Q: The target is a bacterial DUF2225 domain-containing protein.

Target sequence: MHLADIAVKCPSCGVKFNSRQLVVTIDTGRRNSELRQDFEGRAEQYEPYTVCTCPSCGRADWTARFEPTQEVVTLQQPNSTPHLQFRAAALAAERSGRDFYNVGLLYLHAAWCADDNRAYPQAREYRRLSADSFKKSLFDVSCPVDQRMEIEYLVGELLRRSGDFEASKMHFRQAIPRLSAKYAYMARKLMRLAEASSLESIRFENEGN

Starting minibinder: MLRLYQEEKGIKDPELFEKFVDRLAEAELKYKRGKISLKEAYKEMAKVIKEMKEAGFEGIASDESLEKWMKSQ

Structure prediction before any mutation:
């Protein structure tokens, strides 16, 4: 993982400041059941660098929403808790429009960052909020067509990891006929974990290929 | 950001690998800071990826990584 300070411009207020960004990252090709990259105990936490907060107006959003600038600046983005930045971005996205897919992604990243900080009660609530928003994205067409199968799978898993085991099983039961072999295999496995009231994170497996 | 794919077995010759990664990062940073064009950054990154493959990192560094990076710009 390779990080650098990059000067950016706030899309809301125009203030320019230094953002610490990912330049190069390494992908293991492995995923857990929430499709989070599995670093096999290396604990590389790059999600904190995918959210940015303006030090002037407090706008939190995906780092990619802040355009790079050539201006040399000394102002730095705040050293803010990553899961709180994602939560703030998700709340702002909800207020500014009906992009439920984007809101779902922001809460999903909030949940992962909360786990990394051992904020487990918050992580469960973020998963519930992510699942709710992703579910809405499937009905209001904000979810991209090529992402719908993955998101339908994720709703069931996020409900399980939030502790709503019955809603998870119900969702997977209805979703499986629309899932590919790999997602359907995982969904059946995760339904068994939900039946056992298990919050266990497991490896994503492709056995149903 | 540029994404490289690591094998589960780890990275052979990690000192040499990191030198290549530094060159890739420098090219991307020059582009993001407006010092070079997107075309110039792509050309430099493609050169480094070719050298990485010749040095035995073909399982990690690939033309696919660079093409995905280009599409995200």
């Amino acid at each position: 993982m390779h990080l650098a300070d990059i000067a950016v411009k706030c899309p809301s207020c125009g203030v320019k400041f230094n953002s610490r960004q990912l330049v190069v990252t390494i992908d293991t090709g492995r995923r857990n059941s929430e499709l989070r990259q599995d670093f096999e105990g290396r604990a590389e936490q790059y999600e904190p660098y995918t959210v940015c907060t303006c030090p002037s107006c407090g706008r939190a959003d995906w780092t990619a929403r802040f355009e790079p600038t050539q201006e040399v600046v000394t102002l730095q983005q705040p050293n803010s808790t990553p899961h709180l930045q994602f939560r703030a971005a998700a709340l702002a996205a909800e207020r500014s429009g009906r992009d439920f897919y984007n809101v779902g992604l922001l809460y999903l990243h909030a949940a992962w960052c909360a786990d990394d900080n051992r904020a487990y009660p918050q992580a469960r609530e973020y998963r519930r909020l992510s699942a709710d928003s992703f579910k809405k994205s499937l009905f209001d067409v904000s979810c991209p067509v090529d992402q719908r199968m993955e998101i339908e799978y994720l709703v069931g898993e996020l409900l399980r990891r939030s502790g709503d085991f019955e809603a998870s099983k119900m969702h997977f039961r209805q979703a499986i006929p629309r899932l590919s072999a790999k997602y359907a295999y995982m969904a059946r496995k995760l339904m068994r974990l939900a039946e056992a009231s298990s919050l266990e994170s497991i490896r994503f497996e492709n056995e149903g290929n | 950001m540029l994404r490289l794919y690591q094998e589960e077995k780890g990275i052979k010759d990690p000192e040499l690998f990191e030198k290549f990664v530094d060159r890739l990062a420098e090219a991307e940073l020059k582009y993001k800071r407006g010092k070079i064009s997107l075309k110039e950054a792509y050309k430099e990154m493609a050169k480094v990826i070719k050298e990485m493959k010749e040095a035995g990192f073909e399982g990690i560094a690939s033309d696919e990584s660079l093409e995905k990076w280009m599409k995200s710009q």

All structures and binding changes here are computed, not measured in the lab.

Do leucine in place of the binder's Met1 and alanine in place of Gly34 raise, lower or preserve predicted binding?

A: They lower it. Met1 rests against the target's Leu22, Val23 and Thr25, and Gly34 grazes its Gln70. The mutant has no reliable pose, so the responsible substitution is unclear. The starting design remains the incumbent, the best so far.

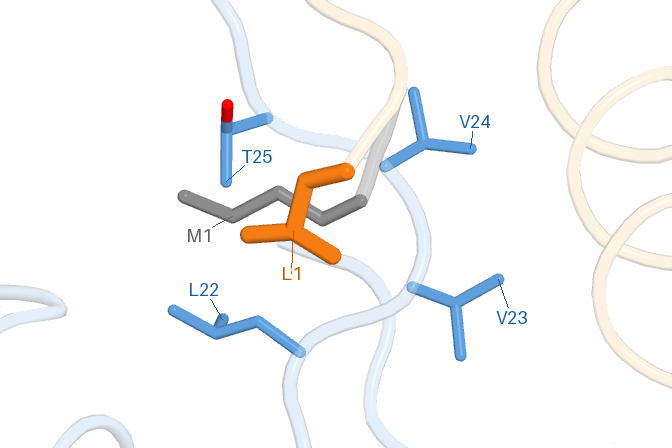
Leucine in place of Met1 near target Leu22, Val23 and Thr25, with old side chains gray, new ones orange and target residues blue. Only one of the repeated predictions is pictured each time, with dashes for its possible hydrogen bonds; the text follows the consensus of the predictions, so the two can differ.

Q: Tighter or looser predicted binding with asparagine in place of Leu4?

A: Much looser, so it is dropped. Leu4, in the binder's strand, packs against target Val24 and forms backbone hydrogen bonds with Thr25 and Asp27. With asparagine, no dependable pose emerges. A polar side chain probably suits this greasy spot poorly and may destabilize the strand pairing.

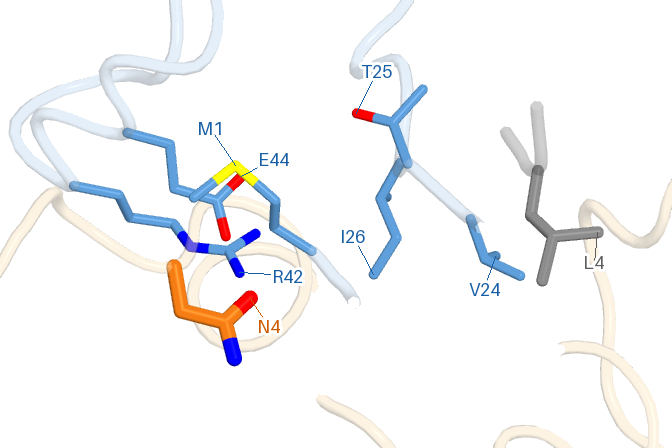
Asparagine in place of Leu4, overlaid on the earlier pose near target Val24, Thr25 and Ile26.

Q: Do glycine in place of Met1 and isoleucine in place of Leu4 weaken or strengthen modelled binding?

A: Neither; it's about steady, and the incumbent stays. Glycine only brushes target Leu22 and Val23. Isoleucine keeps the backbone bonds and Val24 contact and also reaches Ile26, consistent with position 4 favoring hydrophobic side chains.

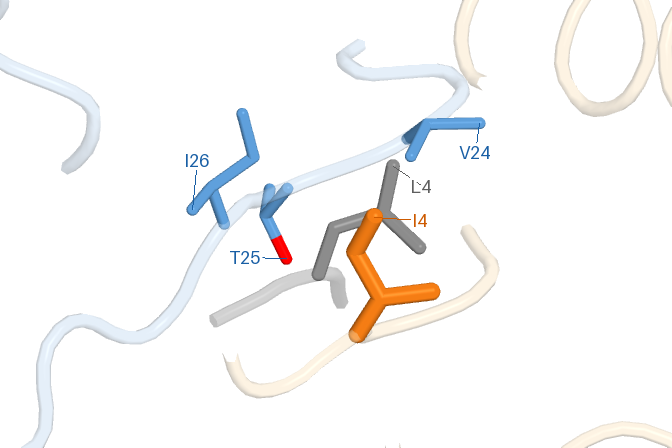
Isoleucine in place of Leu4, beside target Val24, Thr25 and Ile26.

Q: Is binding predicted to rise, fall or hold with histidine in place of Tyr5 and tyrosine in place of Arg33?

A: To fall, so neither is kept. Tyr5 lies against target Asp27, and Arg33, in the binder's first helix, hydrogen-bonds to the backbone of target Asp5. The mutant's placement is uncertain, and disturbing either contact could be the cause.

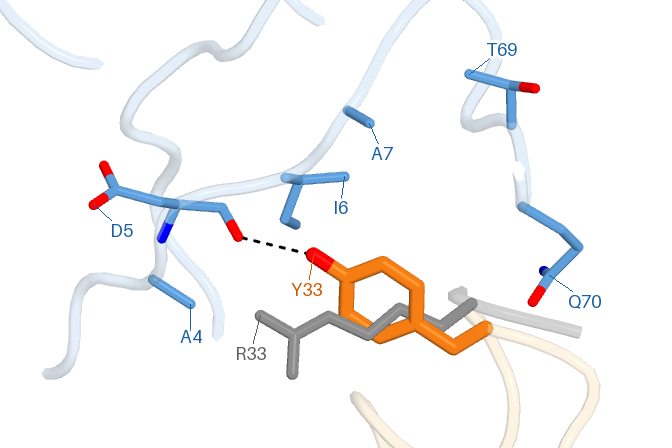
Tyrosine in place of Arg33, near target Ala4, Asp5 and Ile6.

Q: Tighter or looser in the model with serine in place of Met1 and glutamine in place of Gly34?

A: Neither, really, and the incumbent stands. Serine retains only the contact with target Val23, while glutamine packs against and hydrogen-bonds to Gln70. Binder Leu4 gains target Ile26 and Glu18 bonds to target His2, but Leu29 loses target Ile6. These changes may offset each other.

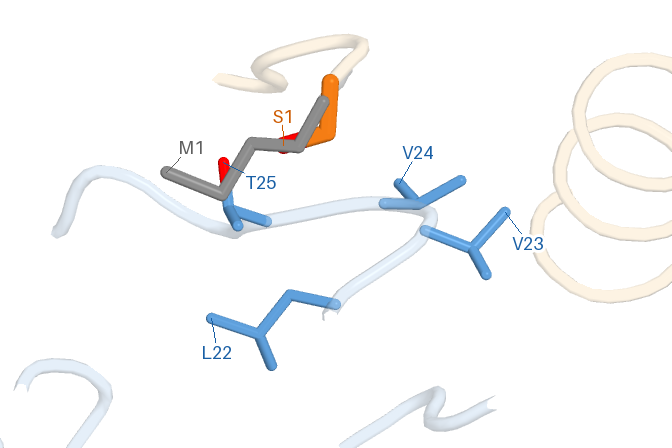
Serine in place of Met1, near target Leu22, Val23 and Thr25.

Q: Do aspartate in place of Tyr5 and asparagine in place of Lys32 weaken or strengthen predicted binding?

A: They weaken it and are discarded. No trustworthy pose remains. Aspartate might be repelled by target Asp27, which Tyr5 touches, and asparagine lacks the long chain that Lys32 lays against target Ile6.

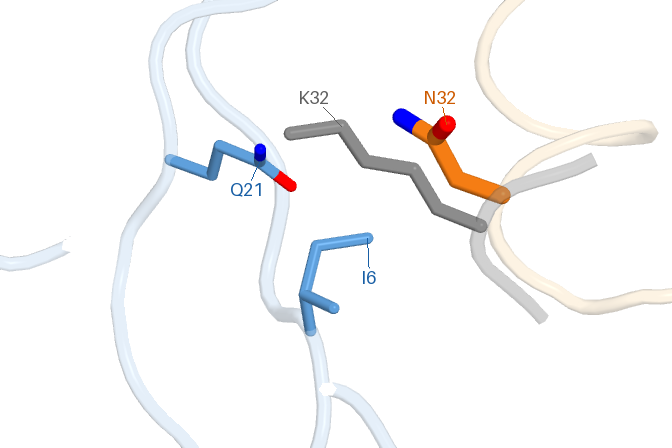
Asparagine in place of Lys32, near target Ile6 and Gln21.

Q: Do glycine in place of Ala25 and asparagine in place of Leu29 raise, lower or preserve computed binding?

A: They lower it, leaving the incumbent unchanged. From the first helix, Ala25 touches target His2, and Leu29 covers target Ala4, Ile6 and Val23. The mutant cannot be placed reliably, plausibly because both substitutions remove nonpolar surface.

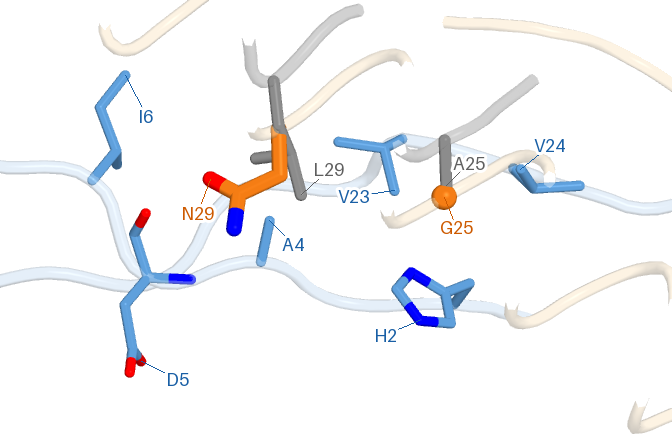
Glycine in place of Ala25 and asparagine in place of Leu29, near target His2, Ala4, Ile6 and Val23.

Q: Tighter or looser predicted binding with aspartate in place of Glu7?

A: Tighter, and this mutant becomes the incumbent. Neither residue at this loop position contacts the target consistently. However, binder Leu2 now packs against target Val24, and Tyr5 against target Gly29. The shorter side chain may help indirectly by settling the neighboring strand.

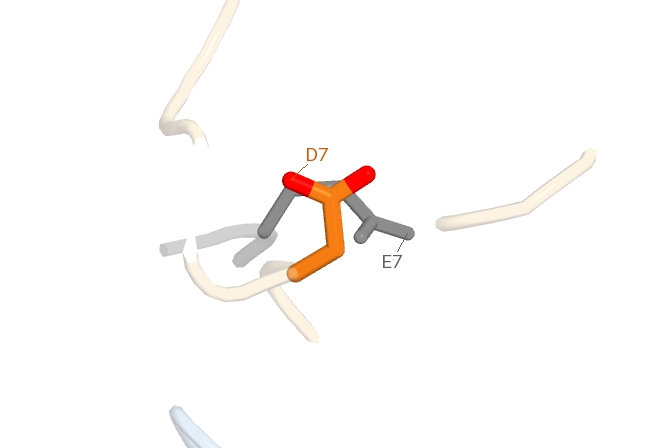
Aspartate in place of Glu7, with no target residue close enough to draw.

Q: Do glutamate in place of Leu4 and histidine in place of Gln6 weaken or strengthen modelled binding?

A: They weaken it greatly and are set aside. Both original residues bond to the backbone of target Asp27, with Leu4 against Val24 and Gln6 against Ile26. The mutant has no convincing pose. A charge at hydrophobic position 4 is a likely culprit, though histidine may contribute.

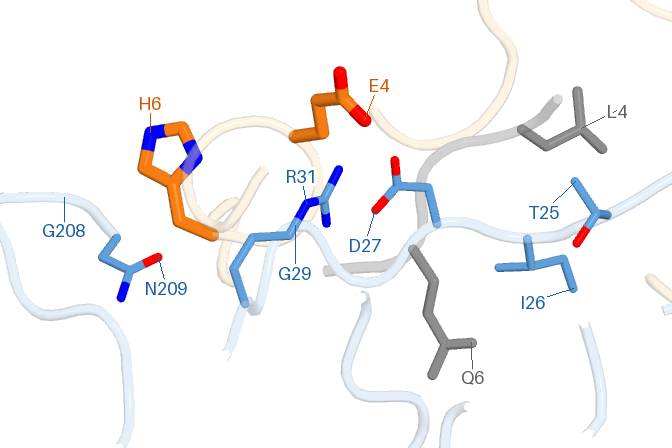
Glutamate in place of Leu4 and histidine in place of Gln6, overlaid on the earlier pose near target Thr25, Ile26 and Asp27.

Q: Is binding expected to rise, fall or hold with threonine in place of Leu24 and asparagine in place of Glu28?

A: To fall sharply, so the incumbent stays. Leu24 only skims target Val24, while Glu28 leans on Val23. The mutant's pose is unresolved. Both newcomers are poorer helix formers, so the binder's own helix may suffer.

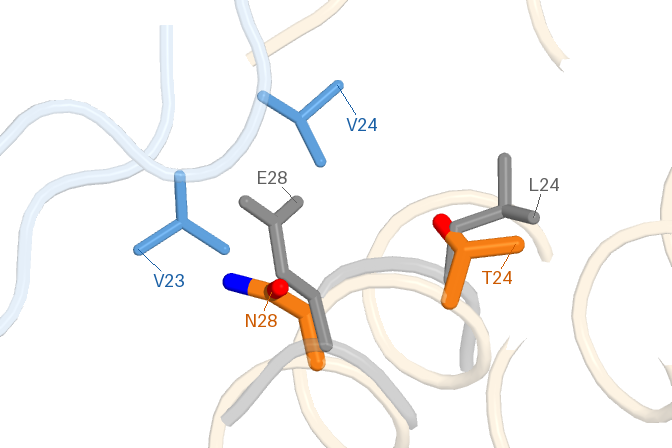
Threonine in place of Leu24 and asparagine in place of Glu28, overlaid on the earlier pose near target Val23 and Val24.

Q: Tighter or looser in the model with arginine in place of Leu24 and tyrosine in place of Leu29?

A: Far looser, and neither is retained. Again there is no reliable pose. Arginine brings charge near target Val24, and tyrosine may be too bulky for Leu29's place by target Ala4, Ile6 and Val23.

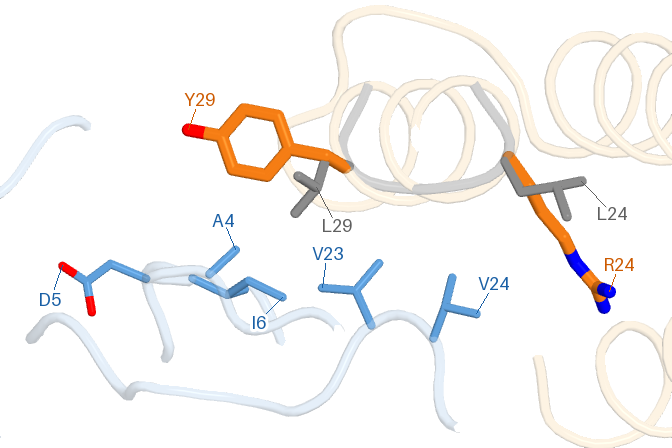
Arginine in place of Leu24 and tyrosine in place of Leu29, overlaid on the earlier pose near target Ala4, Ile6, Val23 and Val24.

Q: Do isoleucine in place of Gln6 and glutamate in place of Met70 weaken or strengthen predicted binding?

A: They strengthen it, and both join Asp7 in the incumbent. Isoleucine keeps the backbone bond to target Asp27 but loses the packing against Ile26, which binder Leu4 picks up. Binder Glu8 gains target Thr28, while Met1, Tyr5 and Leu29 each lose a contact. Position 70, in the third helix, has no lasting target contact either way. Isoleucine's preference for strands may help, but the two effects cannot be separated.

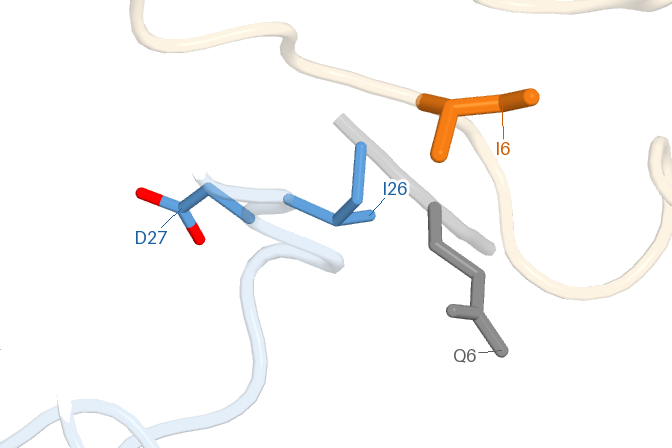
Isoleucine in place of Gln6 near target Ile26 and Asp27, with the old binder overlaid on the new pose.

Q: Does glycine in place of Ala25, alone, raise, lower or preserve computed binding?

A: It lowers it, so alanine stays. Alanine's methyl group sits against target His2, whereas glycine only grazes His2, Val23 and Val24. Lost packing and a more flexible helix are both plausible reasons.

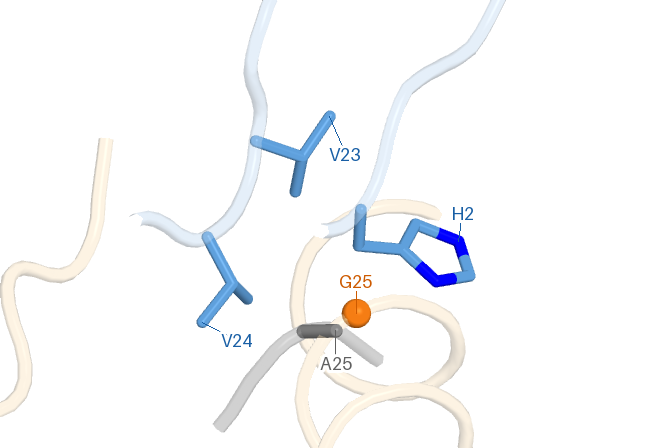
Glycine in place of Ala25, near target His2, Val23 and Val24.

Q: Tighter or looser predicted binding with glutamate in place of Asp22 and asparagine in place of Lys32?

A: Much looser, and the incumbent holds. Glutamate loses Asp22's hydrogen bond to target His2. Asparagine trades packing against target Ile6 for a bond to the Asp5 backbone, which binder Arg33 gives up. The pose shifts, and binder Leu4 leaves target Ile26. The new bond apparently cannot make up for these losses.

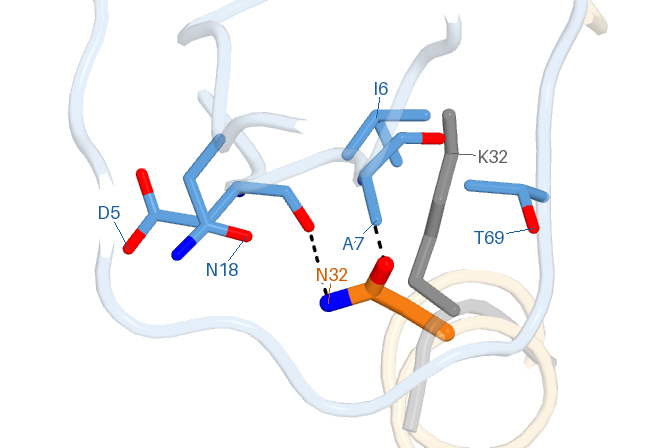
Asparagine in place of Lys32 near target Asp5 and Ile6, with the old binder overlaid on the new pose.

Q: Do alanine in place of Ser62 and methionine in place of Glu70 weaken or strengthen modelled binding?

A: They strengthen it, and both are kept, restoring the original Met70. Neither loop position 62 nor position 70 touches the target steadily, and binder Lys32 loses target Ile6, so the contacts do not explain the gain.

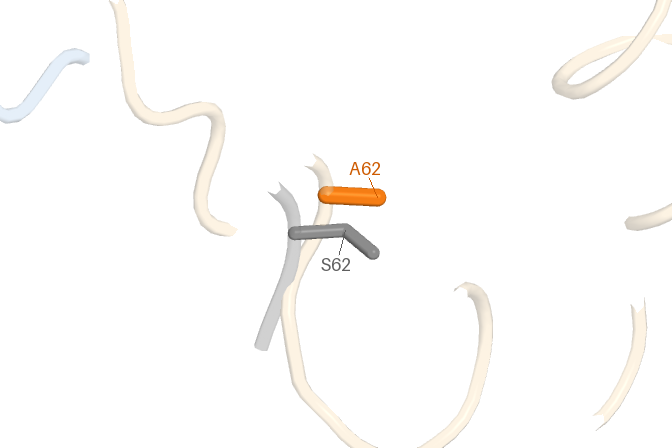
Alanine in place of Ser62, with no target residue close enough to draw.

Q: Which design is best overall?

A: This last mutant, carrying Ile6, Asp7 and Ala62. It is predicted to bind far better than the start, with a confidently modelled interface.

Final sequence: MLRLYIDEKGIKDPELFEKFVDRLAEAELKYKRGKISLKEAYKEMAKVIKEMKEAGFEGIAADESLEKWMKSQ

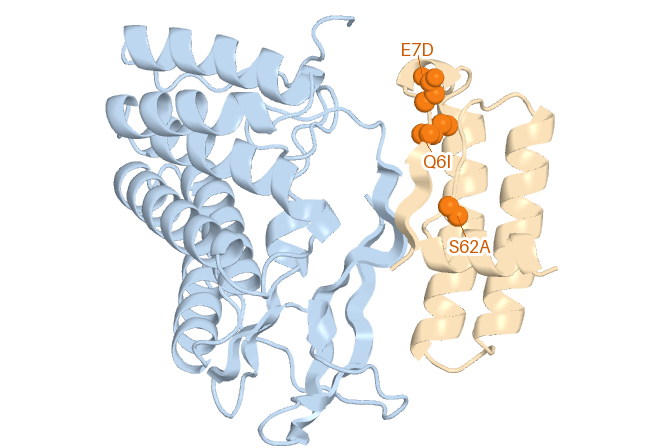
The final complex, with the target pale blue, the binder pale orange and side chains that differ from the start as orange spheres.

Q: What does this target want from a binder?

A: The predictions favor a strand whose positions 2, 4 and 6 pair with the backbone of target Val23, Thr25 and Asp27. Position 4 suits leucine or isoleucine, near target Val24 and Ile26. The best design has isoleucine at 6 and aspartate at 7, with salt bridges from binder Arg3 to target Asp27 and from binder Glu8 to target Arg30, although Glu8 also sits near the like-charged target Glu40.

On the binder's helix, the favored arrangement puts nonpolar Phe17 and Val21 against target Ile26, Ala25 against His2 and Leu29 against Ala4. Binder Glu18 and Asp22 hydrogen-bond to target His2, and Arg33 to the Asp5 backbone.

The predictions argue most directly against a polar residue at binder position 4 and glycine at 25. Replacing Tyr5, Asp22, Leu24, Glu28, Leu29, Lys32 or Arg33 also looks risky, though that evidence comes only from paired substitutions.